The binder covers a largely hydrophobic surface of urease subunit gamma, running from the N-terminal loop along a leucine-rich helix to a charged patch shared with a neighboring helix.

Target sequence: MELTPREKDKLLLFTAALLAERRLARGLKLNYPEAVALISAAVLEGARDGRTVAELMSLGREVLTREQVMPGIAEMLHDVQVEATFPDGTKLVTVHDPIV

Starting design, an 81-residue minibinder: SRREEALKVLEQLAELAEEIEKIIRAVLGPEIARIFREHVNEYFEEAAEMVKNGASAQELIDAFQDMQIDANAEIRKKLAQ

Folding the sequences together gives this model.
């Protein structure tokens, strides 16, 4: 097995999320890929912390507010899908309408 | 073989770690990049032992993800000072 582009992108999400947090701390609004990265990383960290799929679907909707993203991003972001590893296997977590 | 796959994945993870460090250094500065680099160094020391004990490529990738989470937690604390 080797690192695929998809796996590299998944690992890069943590760095992108760290940078997005820095932008929020500076009072800046996030663009589309920054918002996706922050939500995705929160789900991945929660899975490592032992949360269930159901908890992560709910947690993913608590990560960002409309005020934290550029105009239009909340309406563009219908689903964020994250493949996370749990004690009983790898599962797809889908956060629907993550910015309310 | 499993061992050959593991060593190839470690080479790819080392390349990825260098790219991440460059990004962190460029955006957050050399002190923060050093924190990341120290976590990476500890990971590769541990990864060498994991390979000796028969770890799979996926186990090495999962451990790398865990290292990133831990490194980012330390970086967040440093940035909050």
């Amino acid at each position: 097995m080797e690192l695929t582009p998809r796996e590299k992108d998944k690992l890069l999400l943590f760095t992108a999320a760290l940078l997005a947090e820095r932008r929020l701390a500076r009072g800046l609004k996030l663009n589309y890929p920054e918002a996706v990265a922050l939500i995705s990383a929160a789900v991945l960290e929660g899975a490592r912390d032992g949360r269930t799929v159901a908890e992560l679907m709910s947690l993913g909707r608590e990560v960002l507010t409309r005020e934290q993203v550029m105009p239009g991003i909340a309406e563009m972001l219908h689903d964020v899908q994250v493949e996370a590893t749990f004690p009983d296997g790898t599962k797809l977590v889908t956060v629907h309408d993550p910015i309310v | 073989s499993r061992r050959e796959e593991a060593l190839k994945v470690l080479e790819q993870l080392a390349e990825l770690a260098e790219e991440i460090e460059k990004i962190i250094r460029a955006v957050l500065g050399p002190e923060i990049a050093r924190i990341f680099r120290e976590h990476v160094n500890e990971y590769f020391e541990e990864a060498a032992e994991m390979v000796k004990n028969g770890a799979s490529a996926q186990e090495l990738i999962d451990a790398f993800q865990d290292m990133q989470i831990d490194a980012n937690a330390e970086i967040r604390k440093k940035l909050a000072q």

Binder helix 1 lies along the target from M1 to R22, while helix 3 meets target L11, F14 and L18 and forms salt bridges with E21, E45 and R48. All structures and changes in binding described here are computed, and none has been checked by experiment. Mutations always refer to the binder.

## Trial 1: A57S

A57S leaves predicted affinity about the same and is not kept. Alanine and serine at this helix 3 position both rest against target M1, so the added hydroxyl appears to offer little.

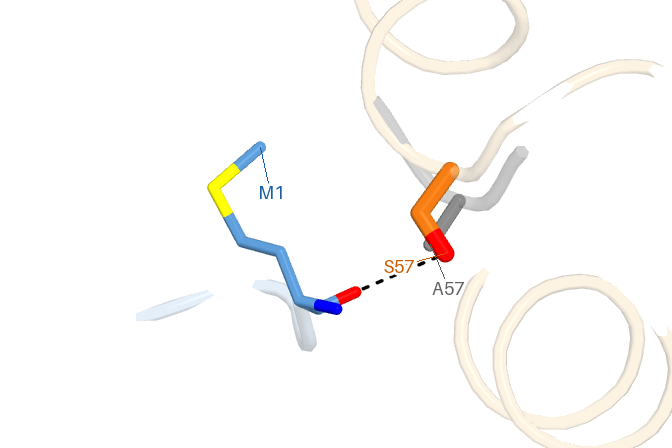
A57S beside target M1, with the old side chain gray, the new one orange and the target blue. Dashes in these pictures mark polar contacts in a single prediction; a bond that most other predictions lack is treated as absent in the text.

## Trial 2: Q68L

With Q68L, predicted affinity rises, and the mutation is carried forward. On helix 3, glutamine hydrogen-bonds to the backbone of target L11 and touches F14, whereas leucine packs against both. Binder V9 also gains contact with target E2, and binder Q65 with target L11. Nonpolar packing probably suits this patch better than an amide, which is costly to remove from water.

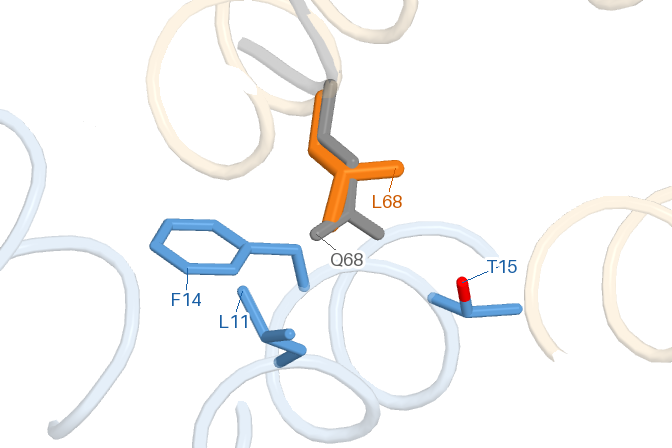
Q68L with target L11, F14 and T15.

## Trial 3: I69W

I69W makes predicted affinity fall sharply and is discarded. The helix 3 isoleucine sits against target F14, E45 and R48. With tryptophan, no reliable complex is predicted, perhaps because its rings are too large for this space.

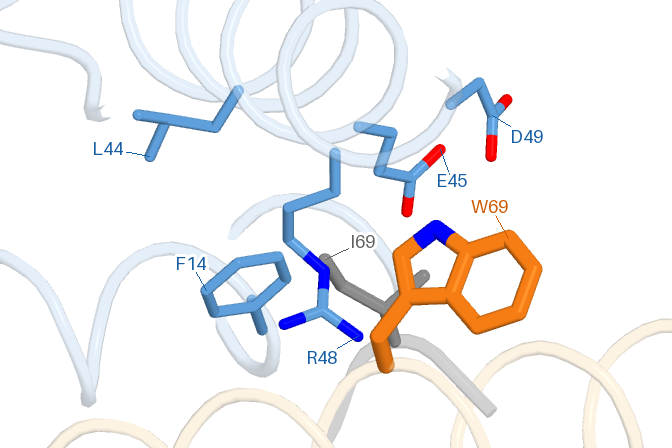
I69W with target F14, L44, E45, R48 and D49.

## Trial 4: E5K and K52E

E5K and K52E together raise predicted affinity, and both are retained. On helix 1, E5 touches target M1 and hydrogen-bonds to its backbone, while K5 only grazes it. Position 52, on helix 2, has no lasting target contact in either form. The contacts do not explain the gain, and neither mutation can be credited alone.

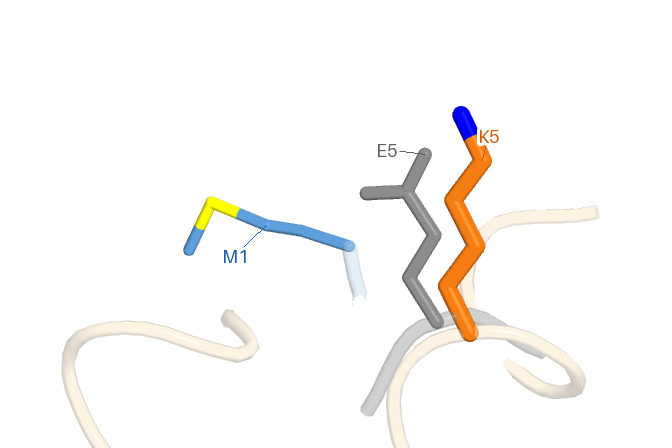
E5K beside target M1.

## Trial 5: Q12R

After Q12R, predicted affinity holds roughly level, and glutamine stays. Arginine keeps this helix 1 position against target E2 and L3 but loses the hydrogen bond to the L3 backbone. That bond may matter little here, or its loss may be offset.

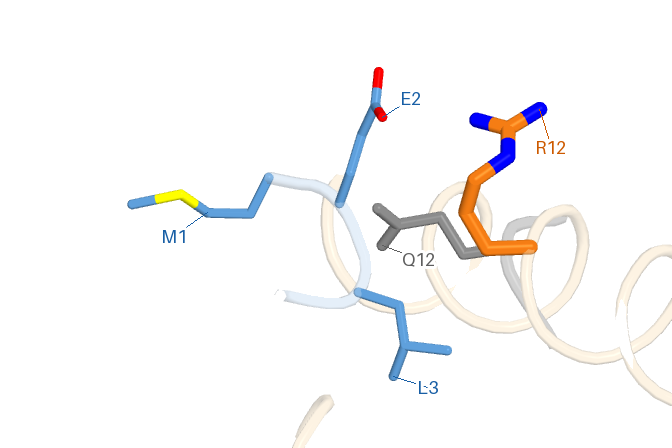
Q12R with target M1, E2 and L3.

## Trial 6: K8P and I20R

Predicted affinity falls steeply with K8P and I20R, and neither is kept. Binder K8 forms a salt bridge with target E2, and binder I20 covers target L12 and T15; the mutant has no dependable binding mode. Proline could disrupt helix 1, and arginine could bury a charge, but their effects are not separated.

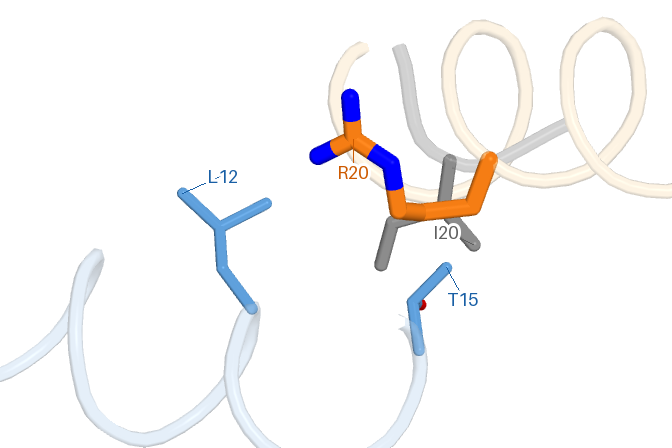
I20R with target L12 and T15.

## Trial 7: L16Q and N72I

L16Q with N72I brings a large fall in predicted affinity, and the pair is dropped. L16 on helix 1 contacts target K8, L11 and L12, while N72 on helix 3 touches target L18 and hydrogen-bonds to the F14 backbone. The mutant cannot be placed reliably, possibly through loss of nonpolar packing, the hydrogen bond, or both.

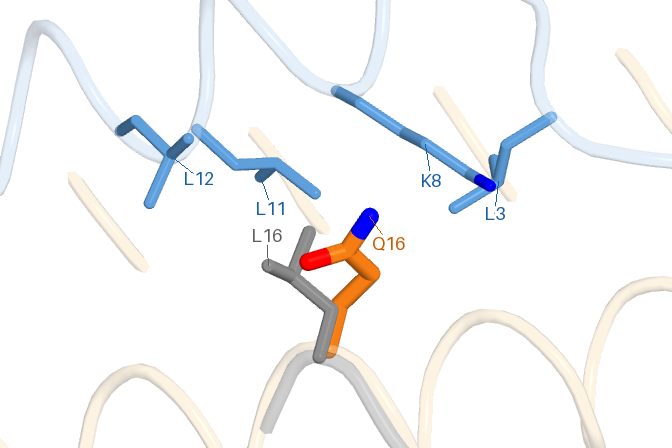
L16Q with target L3, K8, L11 and L12.

## Trial 8: L16Y and F64E

Combining L16Y and F64E lowers predicted affinity greatly, so both are set aside. The original residues meet target L11 from helices 1 and 3, and their replacements yield no convincing complex. Tyrosine may crowd the site, and glutamate may put a charge against nonpolar surface.

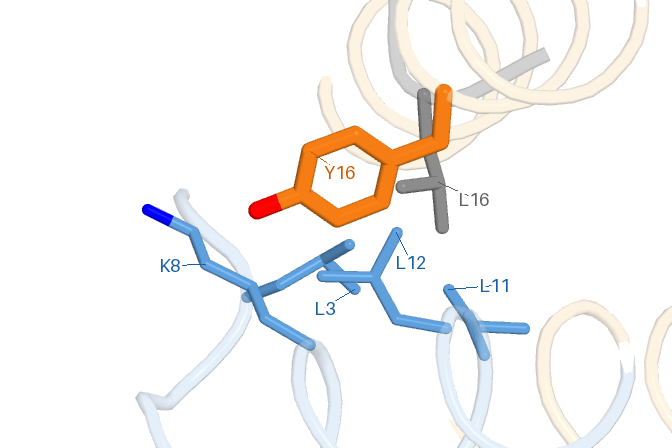
L16Y with target L3, K8, L11 and L12.

## Trial 9: Q65L

Predicted affinity falls sharply with Q65L, which is not retained. The helix 3 glutamine lies against target L11 and F14, and leucine leaves the binder's placement uncertain. These nonpolar contacts do not explain the loss, but the substitution that helps at position 68 evidently does not transfer here.

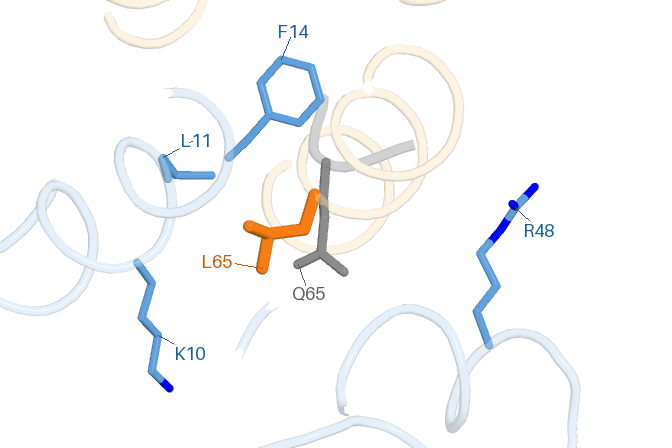
Q65L with target K10, L11, F14 and R48.

## Trial 10: L68I

L68I causes a steep fall in predicted affinity, so leucine remains. Leucine fits against target L11 and F14, whereas its isomer gives no well-defined complex. Isoleucine branches closer to the backbone, which suggests that shape matters here as well as hydrophobicity.

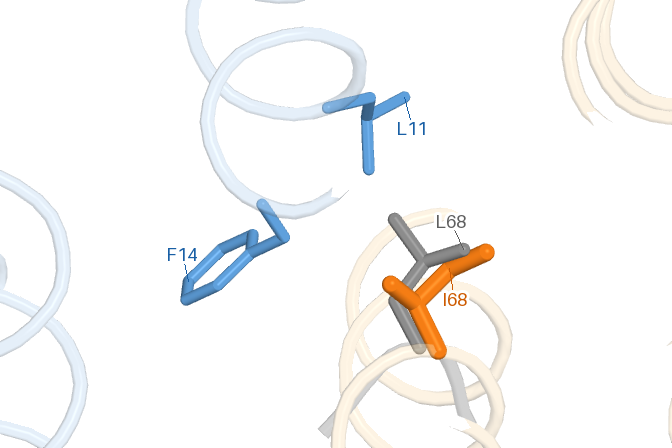
L68I with target L11 and F14.

## Trial 11: Q12E and V27A

With Q12E and V27A, both on helix 1, predicted affinity rises, giving a new best design so far. E12 keeps the packing and backbone hydrogen bond with target L3, shifts its other packing from E2 to M1, and adds a hydrogen bond to the E2 backbone. Alanine, like valine, touches target L19. Elsewhere, binder K5 gains contact with target E2, and binder A57 loses target M1. A better hold on the loop backbone may contribute, although neither mutation is tested alone.

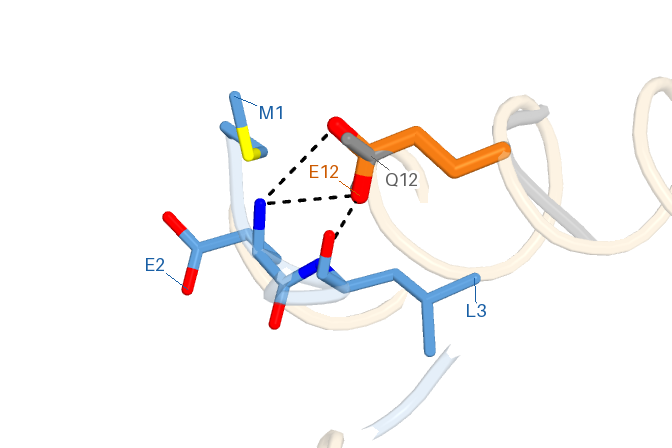
Q12E with target M1, E2 and L3.

## Trial 12: L28S and I61L

L28S and I61L send predicted affinity far below that of the best design so far and are discarded. L28 on helix 1 contacts target L18, L19 and R22, and I61 on helix 3 contacts target L3. No trustworthy arrangement emerges for the mutant. Serine's smaller, polar side chain, leucine's different branching, or both could be responsible.

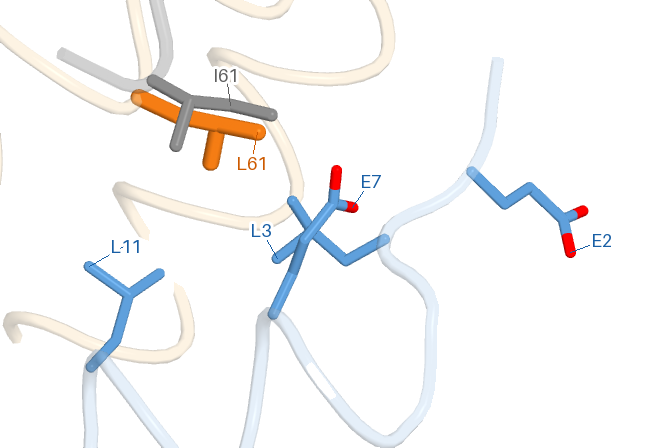
I61L with target E2, L3, E7 and L11.

## Trial 13: L16Q

With L16Q alone, predicted affinity falls, and leucine stays. Glutamine still touches target K8 and hydrogen-bonds to its backbone, but gives up L11 and L12. Binder I20 also loses target L12, and binder Q65 loses target L11. The new bond apparently cannot replace the nonpolar packing. The larger fall in trial 7 hints that N72I adds harm, though the two parent designs differ.

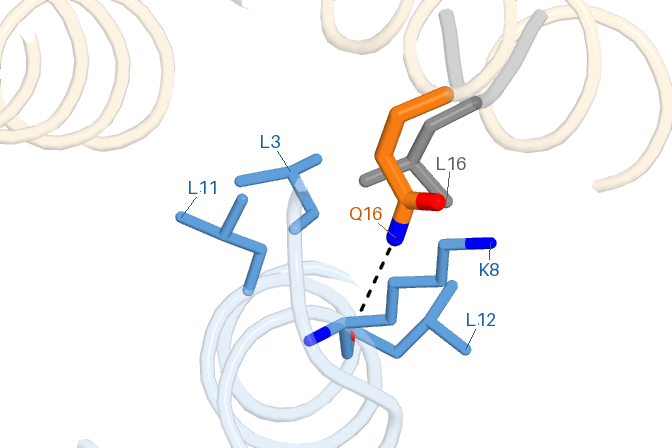
L16Q with target L3, K8, L11 and L12.

## Trial 14: I32P

Predicted affinity hardly moves with I32P, which is not adopted. Neither residue at this helix 2 position consistently touches the target. Binder R76 loses its salt bridge with target E45, suggesting that this pairing is dispensable.

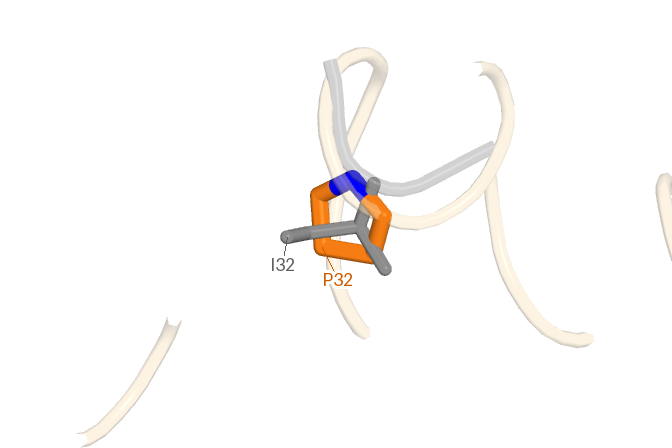
I32P, with no target residue near enough to draw.

## Trial 15: Q65Y and R76H

Q65Y plus R76H lowers predicted affinity sharply, and neither is carried forward. On helix 3, Q65 contacts target L11 and F14, and R76 forms salt bridges with target E21 and E45. The mutant's position on the target is unresolved. Tyrosine may be too bulky, while the shorter, mostly neutral histidine may pair poorly with the glutamates.

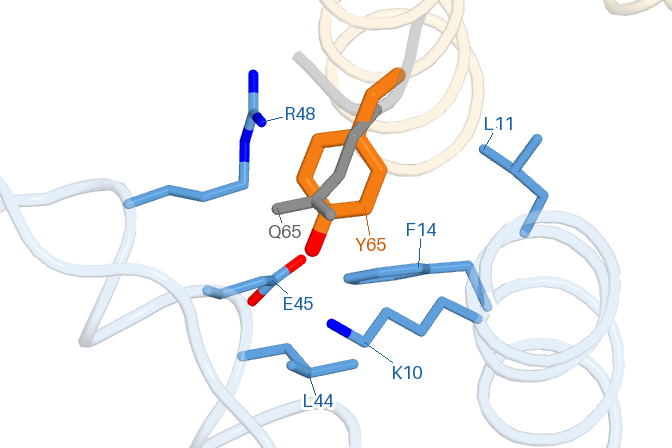
Q65Y with target K10, L11, F14, L44, E45 and R48.

## Trial 16: E18K and E49R

E18K and E49R leave predicted affinity essentially unchanged and are not kept. These positions on helices 1 and 2 make no persistent target contact before or after, which probably explains why the charge reversals are tolerated.

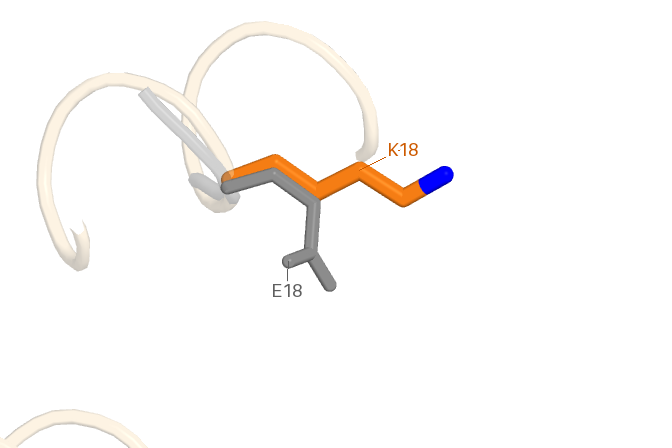
E18K, with no target residue near enough to draw.

## Trial 17: I61E and D66E

With I61E and D66E, predicted affinity falls steeply, and the pair is dropped. On helix 3, I61 rests against target L3, and D66 forms a salt bridge with target R48. The mutant gives no reliable complex. A charge beside the target leucine is a plausible cause, but the longer acid at 66 could also disturb the salt bridge.

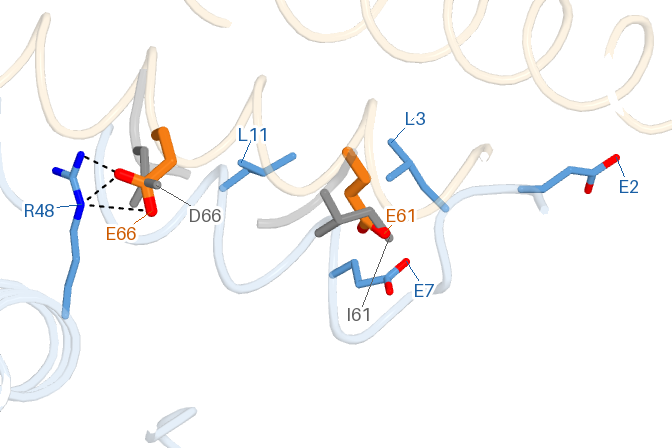
I61E and D66E with target E2, L3, E7, L11 and R48.

## The final design

The best design overall comes from trial 11 and carries E5K, Q12E, V27A, K52E and Q68L. Its predicted affinity is far above that of the starting design, and its interface is modeled with confidence.

Final sequence: SRREKALKVLEELAELAEEIEKIIRAALGPEIARIFREHVNEYFEEAAEMVENGASAQELIDAFQDMLIDANAEIRKKLAQ

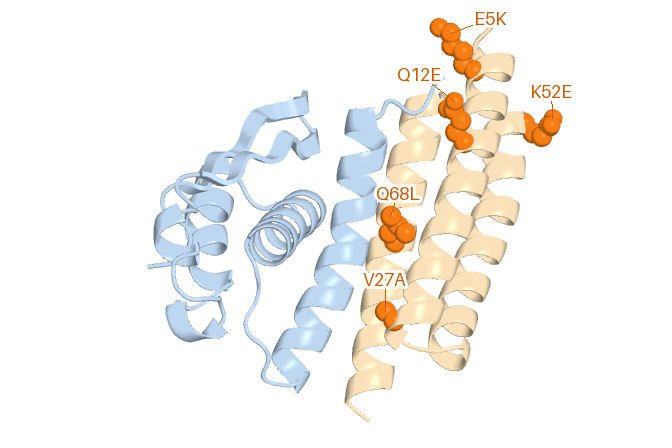
The final complex, with the target pale blue, the binder pale orange and the side chains that differ from the start as orange spheres.

## What the predictions favor

The predictions favor closely fitted nonpolar side chains over target L11, L12 and F14. Single mutations support leucine at binder positions 16 and 68, isoleucine over tryptophan at 69, and, as a limit on adding hydrophobicity, glutamine over leucine at 65. Binder I20, L28, I61 and F64 extend the nonpolar face, although they are tested only in pairs of mutations.

Around this face, the favored design uses polar groups: binder E12 and N72 bond to the target backbone, binder D66 and D70 pair with target R48, and binder R76 pairs with target E21 and E45. Positions 18, 32, 49 and 57 tolerate the changes tried. The predictions argue against a polar residue at 16, altered branching at 68 and added bulk at 69, and, less directly, against charges on the nonpolar face or proline at position 8.